# Mutating a minibinder against a Chryseobacterium DUF3127 protein

The target is a DUF3127 domain-containing protein from an unclassified Chryseobacterium.

Target sequence: MKIRAKLFLYKEGRNKPFESGYRPLFDFGSTSLVSGRITLPLEKKLVYPGEEIKVEIDFISKGYFGKKLKVKEKILFSESKVPLGEIEIIEIL

Starting binder: DYADEILSLLRNKQSSENTPEFIKKLLAFIIEEVERTIKQSDGDPSLLKLVRIALDILEEEIEEYKQMPDGEKQIKKLKKLIKAIKELAA

Predicted starting complex, target first:
Amino acid sequence: MKIRAKLFLYKEGRNKPFESGYRPLFDFGSTSLVSGRITLPLEKKLVYPGEEIKVEIDFISKGYFGKKLKVKEKILFSESKVPLGEIEIIEIL
Amino acid sequence: DYADEILSLLRNKQSSENTPEFIKKLLAFIIEEVERTIKQSDGDPSLLKLVRIALDILEEEIEEYKQMPDGEKQIKKLKKLIKAIKELAA
């Protein structure tokens, strides 16, 4: 399952930037977090703390997203339990 | 560290003569995704994150075999691997 989203990496979310292929955990409000792979636009090499960017996110799972899989929904992402940033769903592809 | 533990489990299973070919191919994909995740982690990767990546791949593979008329045998083998990975997180 793939979405297009507006991603915001919190200023204090990471100590270093991330590149295309980064796979954090996403909280769709179900009983478990879901991993998703972030693909940056071709011209963007790194996302720095405090930046906002439009990305594509690929989820291996095809279900278990509950009511939060919809346009305009805000989803938190993390490397563990503490959120590092958020996405806003623009389009479900 | 957690990266060494999960990679050791996955690589040992991949190299075992008793591991079916479809599991070996799946383990290759899981190992690649875990390695990529470790490379991009900020500090030491959490066991929760590494285990979740492996489980996402394995659980989806089970769902695909559920759609097959003769997939039960493969599902049993995938569930054994899931159990071993979950025990690392316990």
């Amino acid at each position: 399952m793939k979405i297009r989203a507006k991603l915001f990496l919190y200023k204090e979310g990471r100590n270093k930037p991330f590149e295309s292929g980064y796979r954090p955990l996403f909280d769709f409000g179900s009983t478990s977090l879901v991993s998703g792979r972030i693909t940056l636009p071709l011209e963007k090499k790194l996302v720095y703390p405090g930046e906002e960017i439009k990305v594509e996110i690929d989820f291996i799972s095809k279900g278990y997203f509950g009511k939060k899989l919809k346009v305009k929904e805000k989803i938190l992402f993390s490397e563990s339990k503490v959120p590092l940033g958020e996405i806003e769903i623009i389009e479900i592809l | 560290d957690y990266a060494d533990e999960i990679l050791s489990l996955l690589r040992n299973k991949q190299s075992s003569e008793n591991t079916p070919e479809f599991i070996k191919k799946l383990l290759a994909f899981i190992i690649e995704e875990v390695e990529r995740t470790i490379k991009q982690s900020d500090g030491d990767p959490s066991l929760l994150k590494l285990v979740r990546i492996a489980l996402d791949i394995l659980e989806e593979e089970i769902e695909e075999y559920k759609q097959m008329p003769d997939g039960e045998k493969q599902i049993k083998k995938l569930k054994k691997l899931i159990k071993a990975i979950k025990e690392l997180a316990a």

All structures and binding effects here come from computation, not experiment.

## Helices 2 and 3 and the loop between them

The first step, D42E/R52W, reduces predicted binding relative to the starting design, our initial reference. It lengthens an acidic loop residue and swaps a helix 3 arginine for a bulky aromatic. Neither design docks convincingly, so there are no reliable contacts to explain the loss.

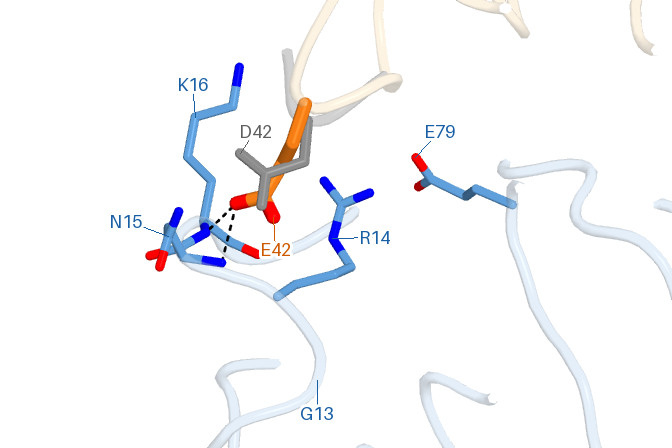
D42E near target R14, N15, K16 and E79, with the old side chain gray, the new one orange and target residues blue. Each close-up shows one of several predicted models, with close polar atoms joined by dashes; the discussion ignores those that don't recur across predictions.

With E33Q/D56E, the modelled interaction gets weaker. Helix 2 gives up a charge and an acid on helix 3 grows longer, but the binder's placement is still too uncertain to interpret.

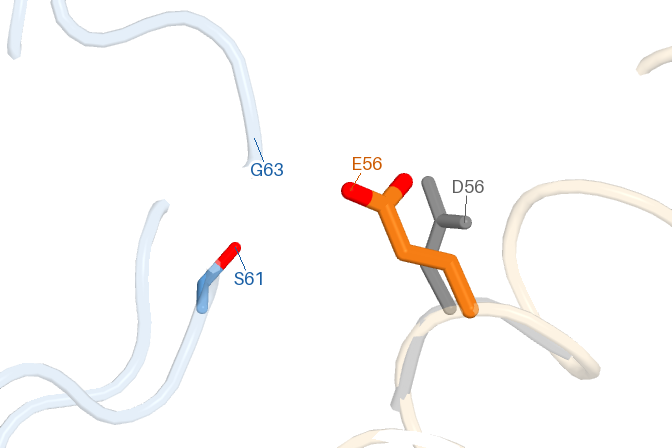
D56E near target S61 and G63, with the old binder overlaid on the new pose.

S41A is predicted to weaken binding. It removes a hydroxyl from the loop, and without a trustworthy pose we cannot say why that matters.

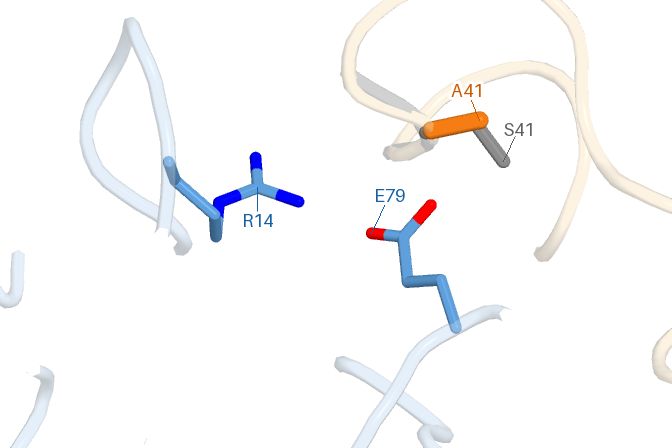
S41A with target R14 and E79.

K49R/I53L leaves predicted binding essentially unchanged. Both helix 3 mutations conserve the chemistry, one basic and one aliphatic, and the docking remains unresolved.

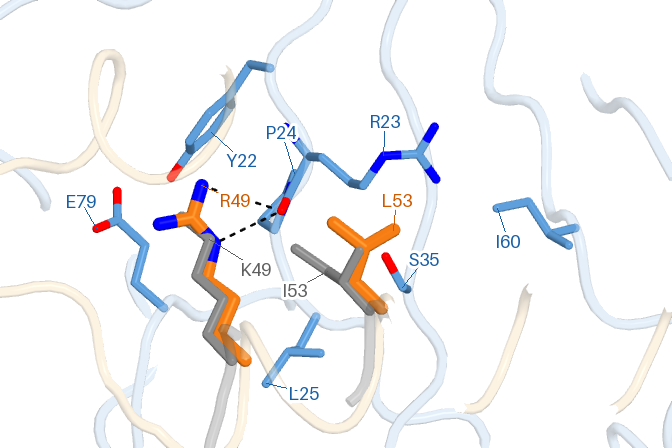
K49R/I53L with target R23, L25, S35, I60 and E79.

K49H brings a large predicted gain and becomes the reference. The binder now has a defined pose, with H49 hydrogen-bonding to the backbone of target R23 and resting against target L25 and E79. A compact ring with polar nitrogens probably suits this partly greasy, partly polar spot better than a long, flexible cation.

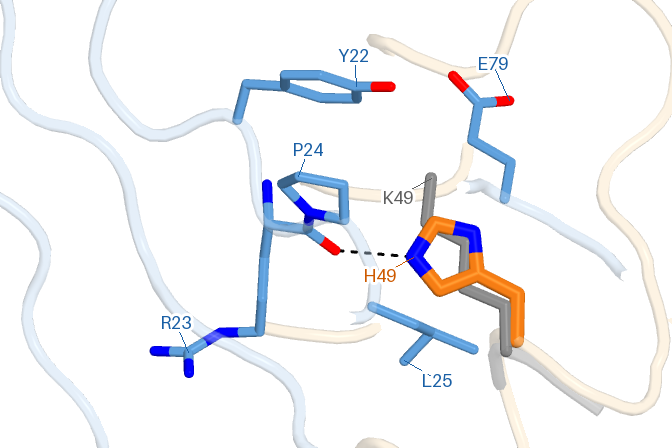
K49H with target Y22, R23, P24, L25 and E79.

S41P sharply reduces predicted binding. The backbone of binder S41 hydrogen-bonds to target K16, whereas proline only leans on target E19. Its neighbours suffer too: binder Q40 loses its bond to target R14, and D42 lets go of target N15, although binder E63 now touches target Y64. Proline lacks an amide hydrogen and restricts the backbone, which probably disrupts the pairing of the two loops.

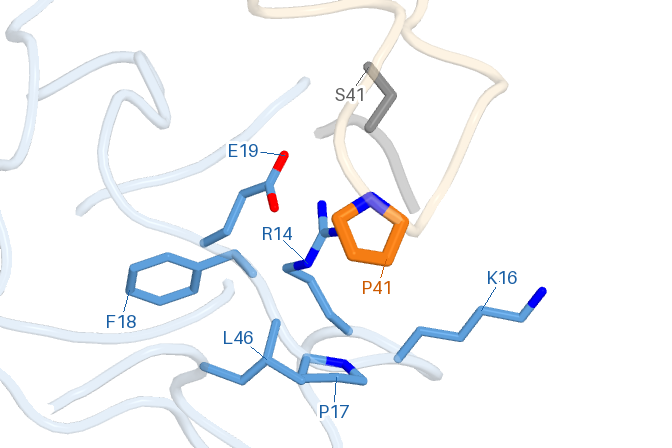
S41P near target R14, K16 and E19, with the old binder overlaid on the new pose.

## Helix 3 and the surface around target R23

The modelled interaction gets stronger with I53V/E64K, which is carried forward. Valine keeps isoleucine's contact with target R23, while K64 gives up the glutamate's salt bridge to target K62 and finds no steady partner. Elsewhere, binder F29 meets target I60, E59 hydrogen-bonds to target Y64, and binder E60 trades target S61 for K62. A small reseating of the binder may outweigh the lost bridge, but neither mutation can be credited alone.

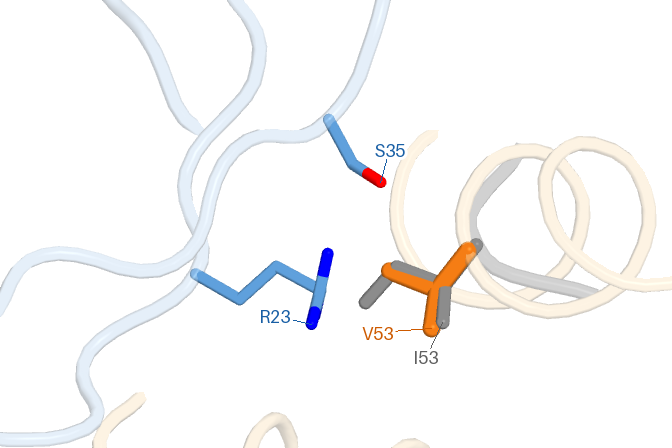
I53V with target R23 and S35.

H49W gives a predicted loss. Tryptophan keeps the bond to the target's R23 backbone and covers more surface, adding target Y22, R23 and P24 to the packing. However, binder F29, L48 and E59 lose their contacts with target I60, L25 and Y64, respectively. The larger ring seems to fit locally at the expense of the rest of the interface.

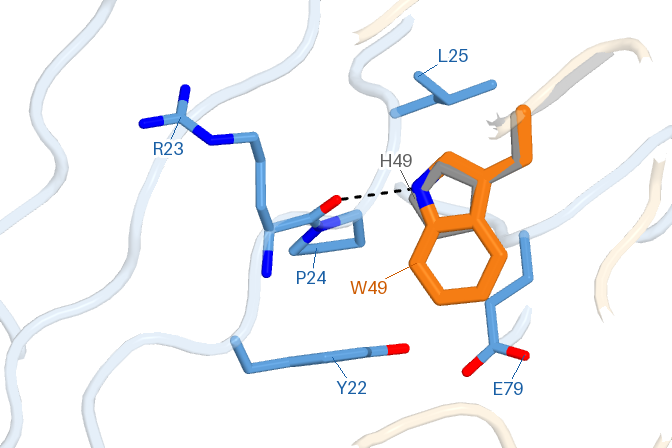
H49W with target Y22, R23, P24, L25 and E79.

## Helix 2 and the target's E19 loop

Predicted binding is improved by R36E/K39R, making this the new reference. Binder R36 lies against target G21, close to the like charge of target R37. Glutamate removes that repulsion while only grazing target S20 and G21. Meanwhile, R39 forms a salt bridge with target E19, where lysine had no lasting contact. Both changes make electrostatic sense, though their contributions cannot be separated.

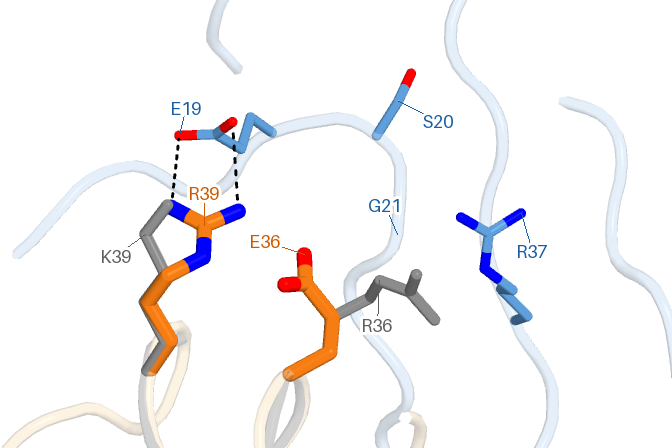
R36E/K39R with target E19, S20, G21 and R37.

## Along helix 3 and its preceding loop

I57Q weakens the modelled interaction. Glutamine still touches target I60, but binder F29 no longer does, and the hydrogen bonds from binder R52 to target S32 and from E59 to target Y64 disappear. A polar amide is probably a poorer partner than isoleucine in this small hydrophobic cluster.

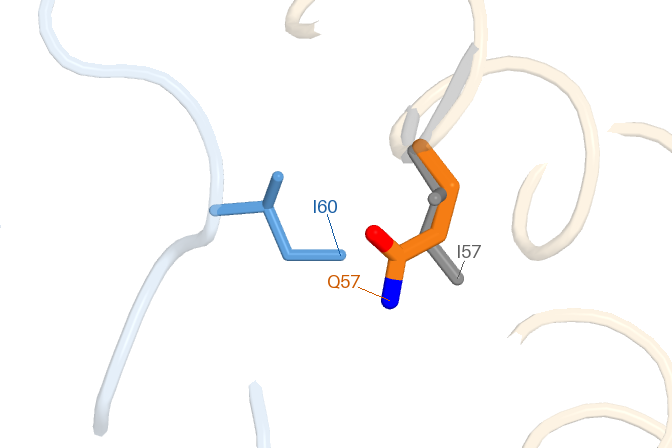
I57Q beside target I60.

K66E makes no appreciable difference to predicted binding. Neither side chain engages the target steadily, which would explain why this helix 3 position tolerates a charge reversal.

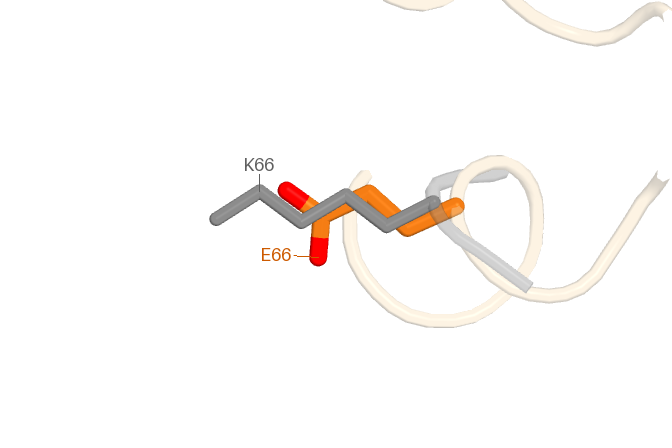
K66E, with no target residue close enough to show.

Pairing that mutation with a loop change, D44E/K66E, also leaves the modelled interaction about the same. Neither position holds a persistent target contact before or after, so the longer acid has little to act on.

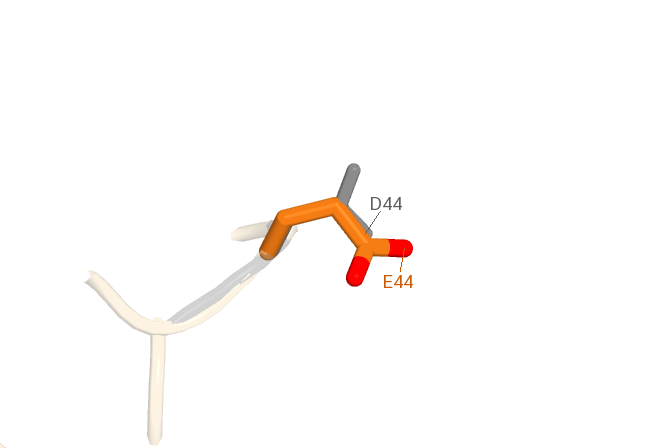
D44E, with no target residue near enough to draw.

For D56E/E59D, predicted binding is reduced. E56 preserves the aspartate's hydrogen bonds to the side chain and backbone of target S35, but its packing shifts from target S61 to V34 and S35. The shorter D59 no longer reaches target Y64. Binder R52 switches its bond from target S32 to the L33 backbone, and binder F29 and L48 part from target I60 and S80. The charges are conserved, so side-chain reach is the likely issue, at one position or both.

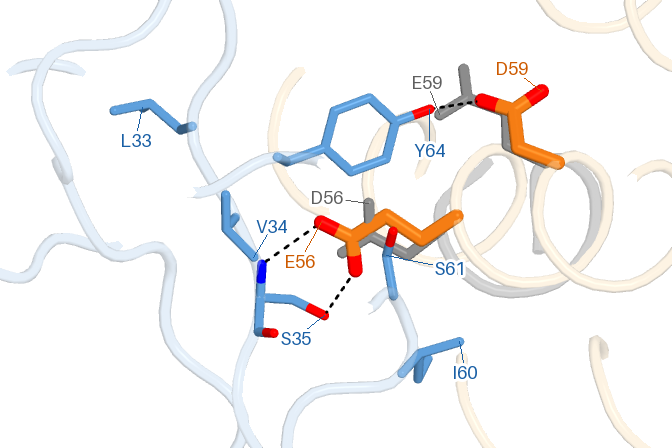
D56E/E59D with target V34, S35, S61 and Y64.

In the loop, S41D/S46A produces a predicted loss. D41 retains the backbone bond to target K16 but presses a negative charge against target E79. A46 lacks the hydroxyl that bonded to the E79 backbone and merely brushes target E79 and S80. Binder Q40 picks up target G21, but D42 loses its bond to the target's K16 backbone, and binder L48 comes away from target L25 and S80. Repulsion, the missing hydroxyl or both could be responsible.

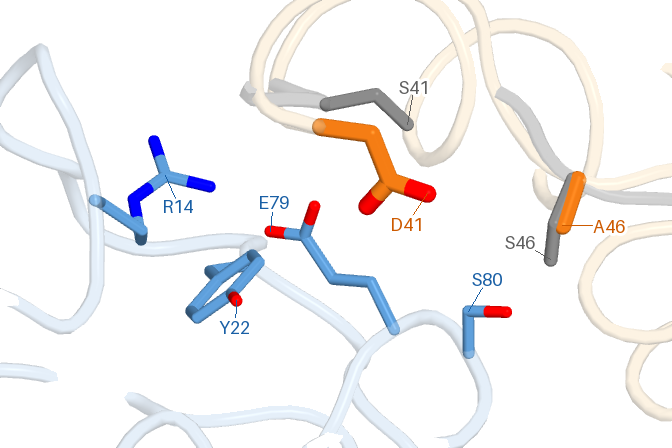
S41D/S46A with target R14, Y22, E79 and S80.

The modelled interaction gets much weaker with D56A/E60D. Alanine cannot make the aspartate's bonds to target S35, loses target S61 and only skims I60. Binder D60 still touches target I60 but forfeits glutamate's packing and salt bridge with target K62. Binder R52 also releases target S32 and L33, and F29 leaves target I60. Removing polar anchors on successive turns probably loosens this stretch of helix.

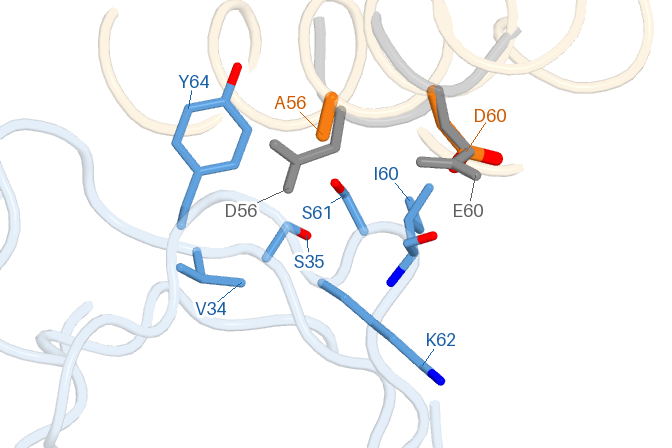
D56A/E60D with target S35, I60, S61 and K62.

## The glutamine of helix 2 and the middle of helix 3

Q40H/V53Q is predicted to weaken binding greatly. H40 keeps the backbone bond to target R14 and lies against target E19, G21 and Y22, but loses glutamine's bonds to the E19 and S20 backbone. The salt bridge from binder R39 to target E19 goes too.

Q53 keeps valine's contact with target R23 and adds bonds to that residue's backbone and to target S35. Yet binder D56 loses its bond to the S35 side chain, and R52 again exchanges target S32 for the L33 backbone. The new glutamine may compete with an existing anchor, though either mutation could drive the loss.

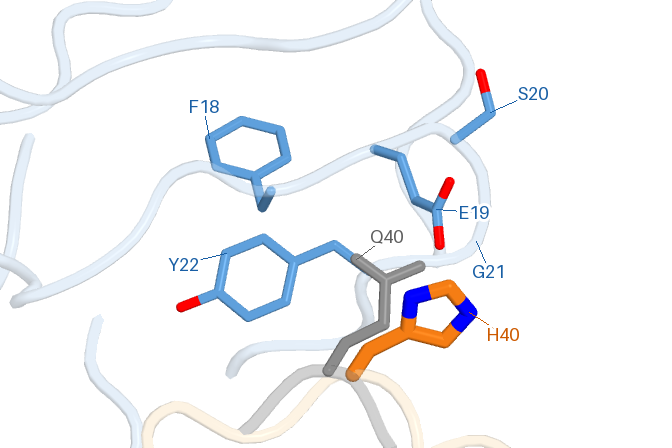
Q40H with target E19, S20, G21 and Y22.

## What the target asks of a binder

The best design carries R36E/K39R/K49H/I53V/E64K. It has a confidently modelled interface and far stronger predicted binding than the start.

Final binder: DYADEILSLLRNKQSSENTPEFIKKLLAFIIEEVEETIRQSDGDPSLLHLVRVALDILEEEIEKYKQMPDGEKQIKKLKKLIKAIKELAA

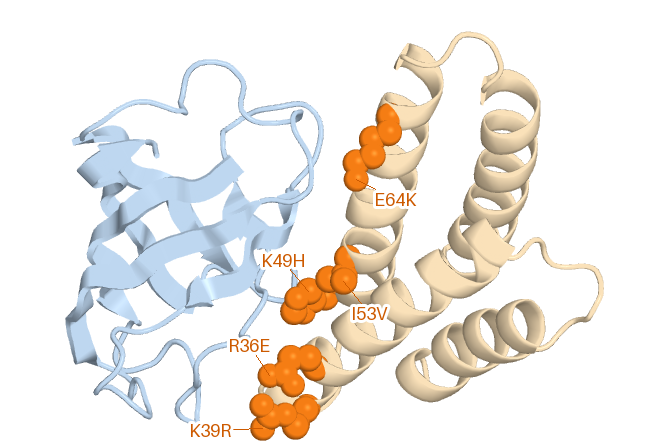
The final complex, with the target pale blue, the binder pale orange and side chains that differ from the start as orange spheres.

The predictions most clearly favor histidine at binder position 49, bonding to the target's R23 backbone beside L25 and E79. Lysine and arginine give no settled pose in the designs tried, and tryptophan appears too large. They also favor nonpolar packing, with binder L48 on target L25, V53 on target R23, and F29 and I57 on target I60.

Along helix 3, the favored polar side chains have matched reach: binder R52 to target S32, D56 to target S35, E59 to target Y64 and E60 to target K62. On helix 2, binder E33 and R39 pair with target R23 and E19, and glutamate at 36 avoids a like charge near target R37. Binder Q40, S41, D42 and S46 hydrogen-bond with the target's loops, largely through backbone atoms. Several of these preferences rest on paired mutations or on contacts alone, so they are less certain.

The predictions argue against proline at binder position 41, an acid there facing target E79, glutamine at 57, and trimming the acids at 56 and 60 together. Positions 44 and 66 tolerate the changes tried. Extra local contacts are no guarantee of a predicted gain when they come at the cost of anchors elsewhere.